Designing a minibinder against an FCD domain-containing protein

The target was an FCD domain-containing protein from Hyphomicrobiales: MDDATHLIARKTVTMQVTERIRSMILSGELASGEKLKQEKLAARLGVSRVPVREALNQLEAEGLVKVEAHKGAVVSGVSIEALREMYELRALLEPWLIGIAIPAMQPDDFAAAEAILDQMLDKSTQTHWTRLNWAFHHALYTAADRPQTLDILEKLYINTYRHFPVPMRFTIGSEAMDAEHRRILKLCREGNVAEAQAFLKDHIMRGSVSLVERLQRAEPQD

The starting minibinder was: GAEELRQLRIRKIRFALYRAERRIRELEARGDRGPAYDRVRELRDQLREALERLEASPEPDEEVVAEYARLNLRLIAVQFDIPEEALVRR

Backbone model:
């Protein structure tokens, strides 16, 4: 009886550690290719090494962690091919969604999107830029009433951003992206469906090209 | 027309409720019952009240629409870990 209760409690600790490390990887606090030293993580999280080792095994099964022969556990690396495919899926889905959304958008939808853009200009929130970027696009698409598609897009955005080291996120063109985002919003306000769809598709594909170029310039020696 | 607009607004609030409920389930699955969890549940309840008011009236209720707009921004803020006052300071 006591052993079963202890096992349940230990599994709960492992689940919490797993979620915390997953969040650190997805936020970029732990960068792609970063070595994951069990002792360091255990100390940082205030737990023993056992739940950390178990968490890393679970994250490896999920593909977020990779075991390399002479480095141990590392945050999984970048796949240029996977990234291009994610952007291709966005380029199919998002223009379709915005075409449905624009005829149904109301003043509150435009106000929400604009408020998010204003926050993206605020330097105190630049560490949240990737989250704000998805929040902006999400706000444009809510009027389409396509919750399943938005769930799929959220996963695509999160997976795209986990391939970005945190320092690189601040250099991916905050000024140029602001101008493009405000152009998209303006086209939505004007009811220009075809133009909004075409510009949005180009915006997404420019993001793909820019990201790939940045990753190739920063690529590791291996 | 007015009825078509009312139905669009109803669907928008229902979608916001879906987002809030999904977020609640995500936090529960992680065992995260902290301030963000409490706040999303509060926003879910307020969104539910706004939906009930809009469904109960055949005429547009501009106060409910304005309340929904504020609630939606607050939900976005909590979902994305942004201070609410940064988005709702209008």
């Amino acid at each position: 009886m006591d052993d079963a209760t202890h096992l349940i409690a230990r599994k709960t600790v492992t689940m919490q550690v797993t979620e915390r490390i997953r969040s650190m990887i997805l936020s970029g606090e732990l960068a792609s290719g970063e070595k994951l030293k069990q002792e360091k993580l255990a100390a940082r999280l205030g737990v023993s090494r056992v739940p950390v080792r178990e968490a890393l095994n679970q994250l490896e099964a999920e593909g977020l962690v990779k075991v390399e022969a002479h480095k141990g556990a590392v945050v999984s690396g970048v796949s240029i091919e996977a990234l291009r495919e994610m952007y291709e899926l966005r380029a199919l889905l998002e223009p379709w969604l915005i075409g449905i959304a624009i005829p149904a958008m109301q003043p509150d939808d435009f106000a929400a999107a604009e408020a998010i853009l204003d926050q993206m200009l605020d330097k105190s929130t630049q560490t949240h830029w990737t989250r704000l970027n998805w929040a902006f696009h999400h706000a444009l698409y809510t009027a389409a009433d396509r919750p399943q598609t938005l769930d799929i897009l959220e996963k695509l955005y999160i997976n795209t951003y986990r391939h970005f080291p945190v320092p690189m996120r601040f250099t991916i063109g905050s000024e140029a992206m602001d101008a493009e985002h405000r152009r998209i919003l303006k086209l939505c306000r004007e009811g220009n469906v075809a133009e909004a769809q075409a510009f949005l598709k180009d915006h997404i594909m420019r993001g793909s090209v820019s990201l790939v170029e940045r990753l190739q310039r920063a690529e590791p020696q291996d | 027309g007015a009825e078509e607009l009312r139905q669009l607004r109803i669907r928008k609030i229902r979608f916001a409720l879906y987002r809030a409920e999904r977020r609640i389930r995500e936090l529960e699955a992680r065992g995260d019952r902290g301030p963000a969890y409490d706040r999303v549940r509060e926003l879910r309840d307020q969104l539910r009240e706004a939906l009930e008011r809009l469904e109960a009236s055949p005429e547009p209720d501009e106060e409910v629409v304005a309340e929904y707009a504020r609630l939606n921004l607050r939900l976005i803020a909590v979902q994305f870990d942004i201070p609410e006052e940064a988005l709702v300071r209008r």

All structures and effects on binding described here came from computational prediction, not laboratory measurement.

In the first step, with R22E and R30E in place, the binder was predicted to underperform the starting design. On binder helix 1, Arg22 had formed salt bridges with the target's Asp151 and Glu154, while Arg30 had no regular partner. The variant could not be placed reliably, plausibly because Glu22 brought a negative charge to an acidic patch. The start remained the current lead.

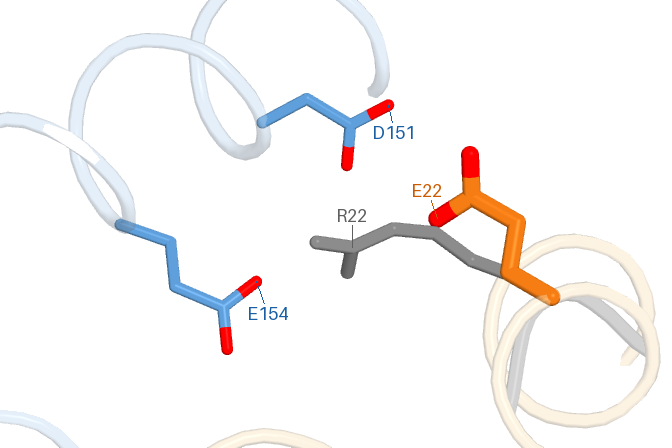
R22E is overlaid on the earlier pose near target Asp151 and Glu154, with the old side chain gray, the new one orange and target residues blue. In every panel, a dashed line is a polar contact in that particular model; some don't hold up in repeat predictions, and the text doesn't count them.

R19Q and F80N, when placed in the current lead, shifted predicted binding unfavorably. The binder's Arg19 had rested against target His138, and its Phe80, on helix 3, against target Arg131, Trp134 and Ala135. Smaller polar amides probably could not cover those surfaces, though no dependable model of the complex emerged to show it.

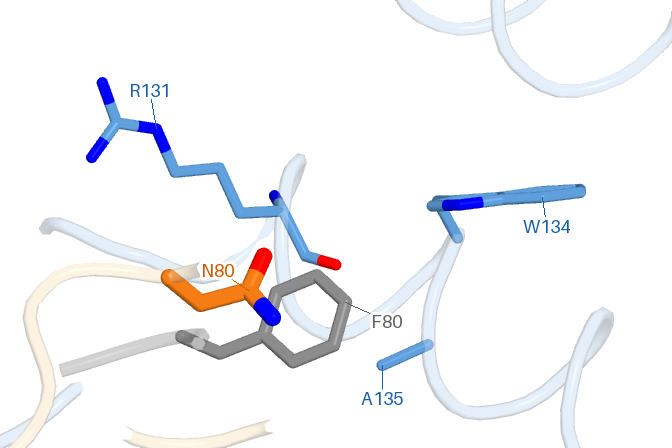
F80N is shown with target Arg131, Trp134 and Ala135.

For L5Y with L87V, the computed call was weaker binding than the current lead. Binder Leu5 had lain against target Gln106, and the binder's loop residue Leu87 against target Ile116 and Gln119. The variant's position was uncertain, so either tyrosine's bulk or valine's shorter reach could have been responsible.

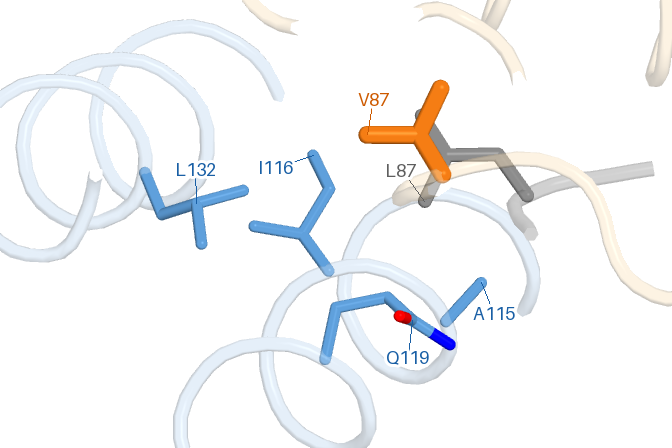
L87V is shown with target Ala115, Ile116, Gln119 and Leu132.

Summed up briefly, the prediction for E26R with Q79E was far better. Glu26 on binder helix 1 had lacked a stable partner, whereas Arg26 formed a salt bridge with target Glu154. Binder position 79 made no lasting contact before or after, and Arg22 stopped packing against target Asp151 but kept its salt bridges. Replacing an acid with a base beside the acidic patch was the likeliest explanation, although neither mutation was tested alone. Both were carried forward in the current lead.

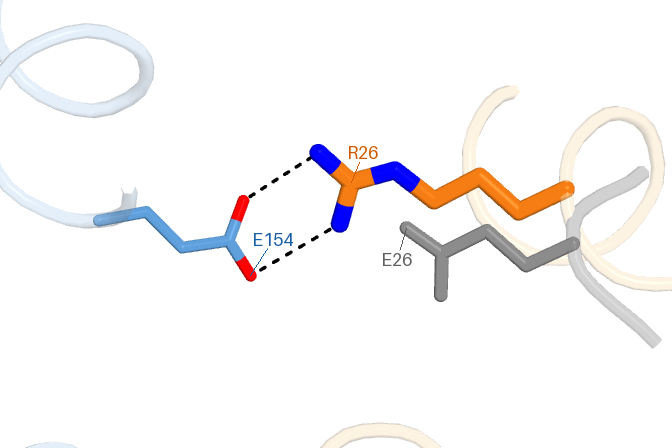
E26R is shown with target Glu154.

In this binder, R26E with D81G sharply reduced predicted binding. Salt bridges disappeared between binder Arg26 and target Glu154, and between the binder's loop residue Asp81 and target Arg131. Neither replacement engaged the target, and packing was reshuffled elsewhere. The lost charge pairs probably mattered, and glycine may also have loosened the loop.

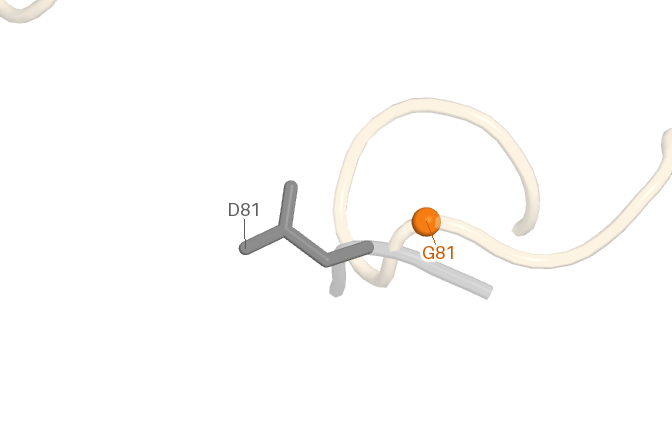
D81G is shown with the old binder laid onto the new pose and no target residue near enough to draw.

The takeaway for R30M with I76L was that modelled binding deteriorated. Binder Met30 settled against target Glu19, which Arg30 had only grazed. On helix 3, however, Ile76 had packed against target Ile116, while Leu76 merely brushed that residue and the target's Ala112 and His138. Leucine is the same size as isoleucine but branches differently, so a poorer fit may have outweighed the added contact.

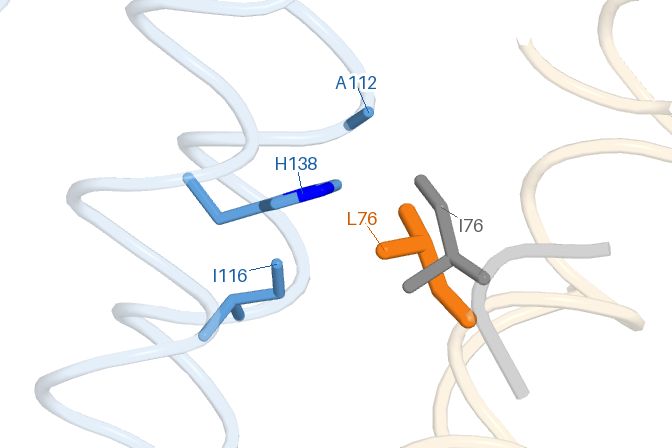
I76L is shown with target Ala112, Ile116 and His138.

With L73F and A86R in place at the next step, the binder was predicted to fall far short of the current lead. Its Leu73 on helix 3 had met target Ala112, and its Ala86 in the loop had met target Gln119. Both replacements were larger, which suggested crowding, but there was no trustworthy bound structure in which to check.

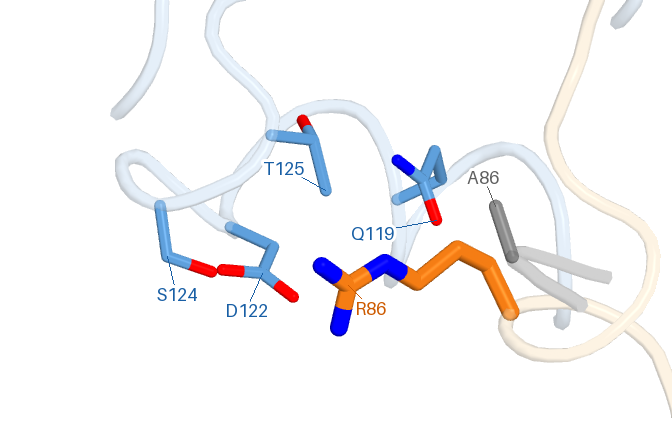
A86R is shown with target Gln119, Asp122, Ser124 and Thr125.

K12R and R22A, introduced into the current lead, shifted computed binding strongly for the worse, and the binding mode became unclear. Binder Lys12 had paired with target Asp108 and Asp109, and binder Arg22 with target Asp151 and Glu154. K12R preserved the charge while R22A removed it, making alanine the more natural suspect, though arginine's different shape at position 12 could also have contributed.

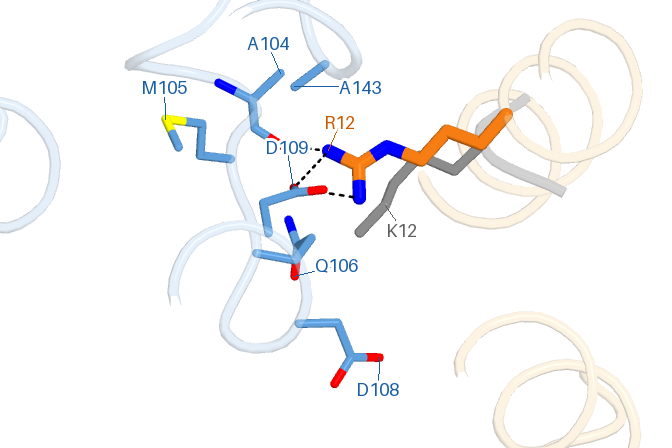
K12R is shown with target residues including Gln106, Asp108 and Asp109.

The call on Y68F with F80V was greatly weakened binding in the model. Binder position 68 lost a faint contact with target Asp108. Phe80 had covered target Trp134, Ala135 and His138, whereas Val80 leaned on target Arg131 and made a backbone hydrogen bond to target His128. The binder shifted, losing its Asp81 salt bridge and some loop packing, which suggested that the large ring had helped hold it in position.

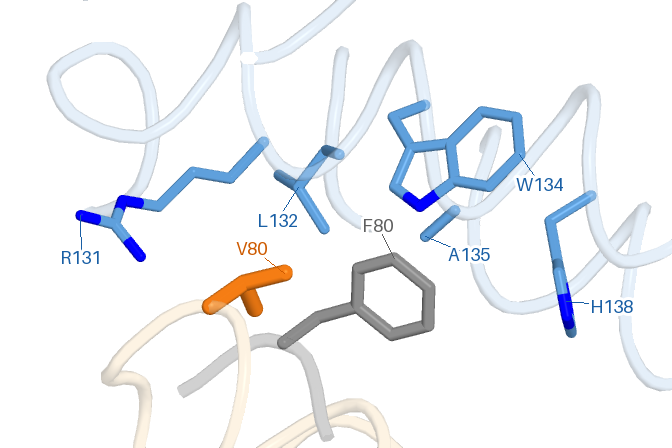
F80V is shown with target Arg131, Leu132, Trp134, Ala135 and His138.

In short, the forecast for F15E with A86D was far worse. Phe15 on binder helix 1 had sat against target Thr142, Pro147 and Leu150, and binder Ala86 against target Gln119. The variant found no convincing placement. Burying a carboxylate on the largely nonpolar surface beneath Phe15 would likely be costly, although the effect of A86D could not be separated.

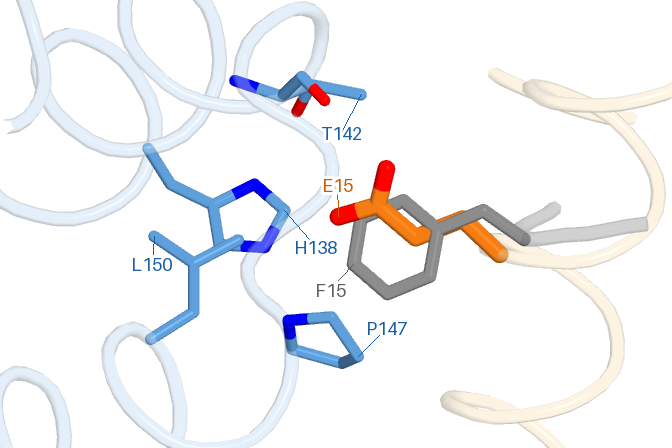
F15E is shown with target His138, Thr142, Pro147 and Leu150.

In this binder, A2S with R9Y boosted predicted binding. Binder position 2 stayed out of the interface. Arg9 on helix 1 had made no consistent contact, but Tyr9 lay against target Gln106 and hydrogen bonded to target Asp108. Tyrosine offers both a ring for packing and a hydroxyl for bonding, so it was the more plausible contributor. Both mutations joined the current lead.

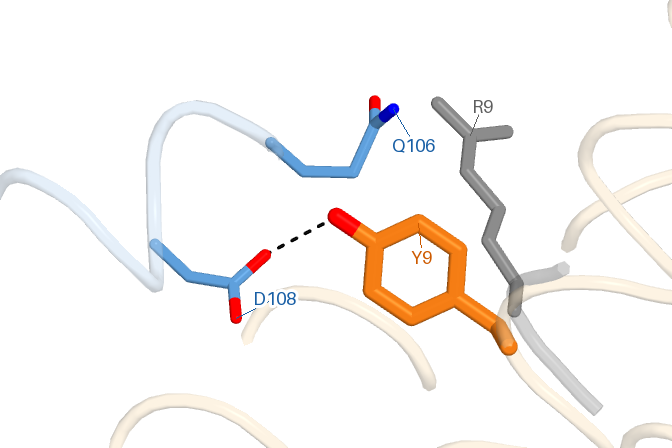
R9Y is shown with target Gln106 and Asp108.

The takeaway for Y9N with R30Y was a steep decline in expected binding. Binder Asn9 kept neither of tyrosine's contacts with target Gln106 and Asp108. Binder Tyr30 gained packing and a hydrogen bond with target Gln58, and the binder's Leu8 and Asp32 picked up target Ala104 and Met15, respectively. These additions apparently did not make up for losing Tyr9.

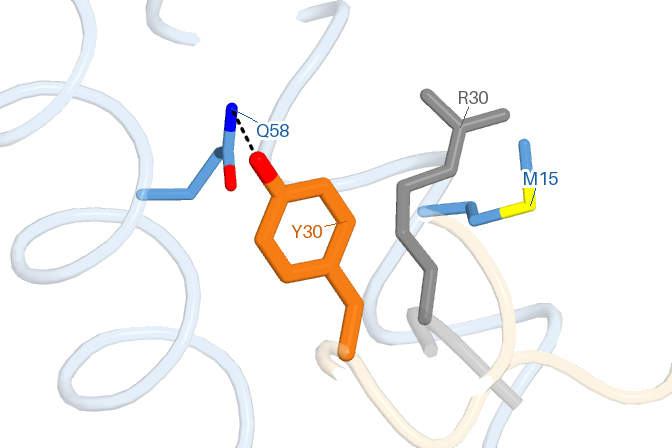
R30Y is shown with target Met15 and Gln58.

With F15K and L87K in place, the binder was predicted to trail the current lead by a wide margin. Its Phe15 had covered target Thr142, Pro147 and Leu150, and its Leu87 target Ala115 and Ile116. No reliable arrangement was found for the lysines, presumably because these mostly hydrophobic patches offered little to offset a buried charge.

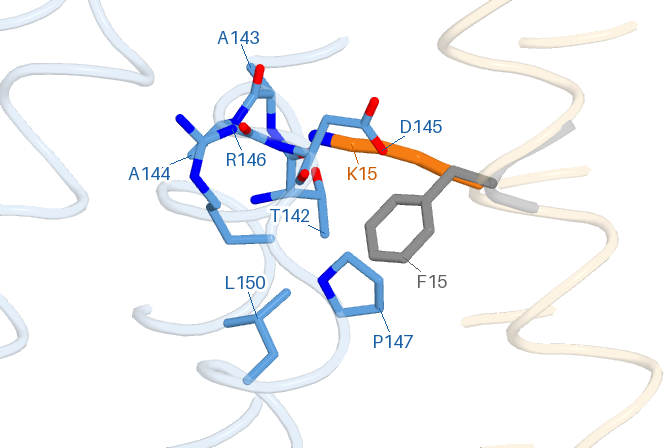
F15K is overlaid on the earlier pose near target residues including Thr142, Pro147 and Leu150.

F15H and Y18V, when added to the current lead, moved modelled binding in an unfavorable direction. Binder His15 lost phenylalanine's hold on target Thr142, Pro147 and Leu150. A helical turn away, Val18 lost tyrosine's packing with target Pro147 and its hydrogen bond to target Asp151. Binder Arg19 also let go of target His138. Histidine was probably too polar, and valine too short, to substitute.

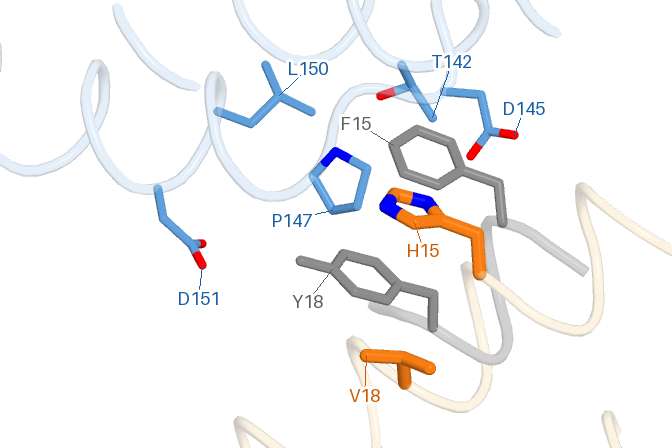
F15H and Y18V are shown with target Thr142, Asp145, Pro147, Leu150 and Asp151.

For Y18L with L87V, the predicted verdict was weakened binding. Binder Leu18 only skimmed target Pro147 and had no hydroxyl for target Asp151. Binder Val87 just reached target Ala115, where leucine had nestled against both Ala115 and Ile116. Hydrophobic character alone seemed insufficient without the reach or hydrogen bonding of the original pair.

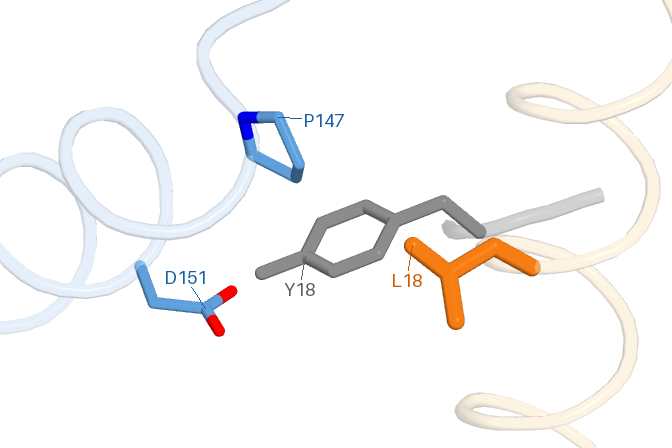
Y18L is shown with target Pro147 and Asp151.

Put simply, R26Y with F80Q was computed to be much worse. Binder Tyr26 could not replace the salt bridge to target Glu154. Binder Gln80 retained target Ala135 but gave up Arg131, Trp134 and His138, and binder Tyr18 came off target Pro147. Losing a charge pair and a broad aromatic contact together probably explained the size of the drop.

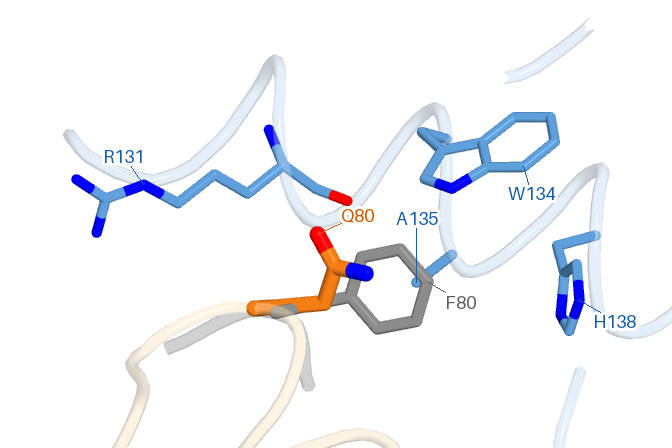
F80Q is shown with target Arg131, Trp134, Ala135 and His138.

In this step, R22K with A50V left predicted binding about the same. Binder Lys22 kept the salt bridges to target Asp151 and Glu154 without arginine's packing against Asp151, suggesting that charge was what counted there. Position 50 on binder helix 2 did not engage the target in either form. Neither mutation was kept.

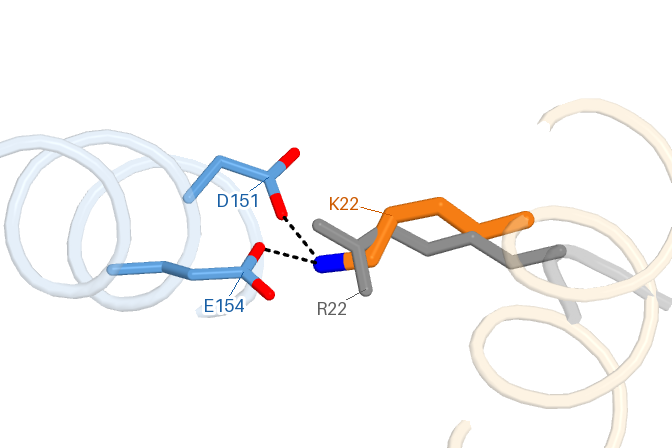
R22K is shown with target Asp151 and Glu154.

The best design overall carried A2S, R9Y, E26R and Q79E, had a confidently modelled interface, and was predicted to bind far better than the start: GSEELRQLYIRKIRFALYRAERRIRRLEARGDRGPAYDRVRELRDQLREALERLEASPEPDEEVVAEYARLNLRLIAVEFDIPEEALVRR

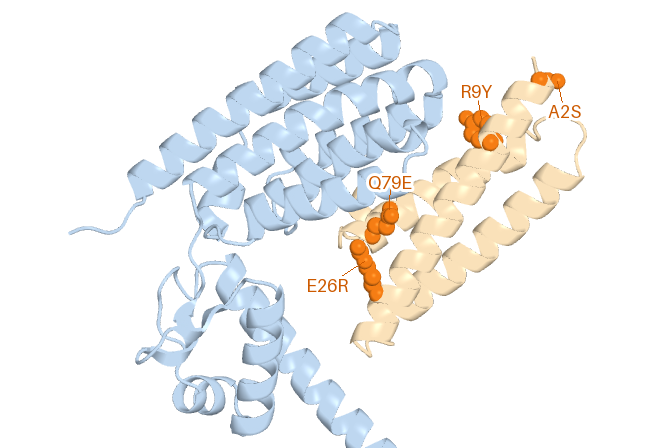
The final complex is shown with the target pale blue, the binder pale orange and the side chains that differ from the start as orange spheres.

For this target, the predictions favored a binder whose helix 1 met acidic patches with positive charge: Lys12 for target Asp108 and Asp109, arginine or lysine at 22 for target Asp151 and Glu154, and Arg26 for target Glu154. Along the same helix they favored Phe15 on the nonpolar surface around target Pro147 and Leu150, with Tyr9 and Tyr18 both packing and hydrogen bonding to target aspartates.

On binder helix 3 and the following loop, they favored the large ring of Phe80 against target Trp134 and its neighbors, closely fitting aliphatic side chains at Leu73, Ile76 and Leu87, a small Ala86, and Asp81 opposite target Arg131. Because mutations came in pairs, each preference remained an inference. The changes to avoid, by these predictions, were acids facing the acidic patches, charged or polar groups on the hydrophobic contacts, and smaller substitutes for the aromatic anchors, even when new contacts appeared elsewhere.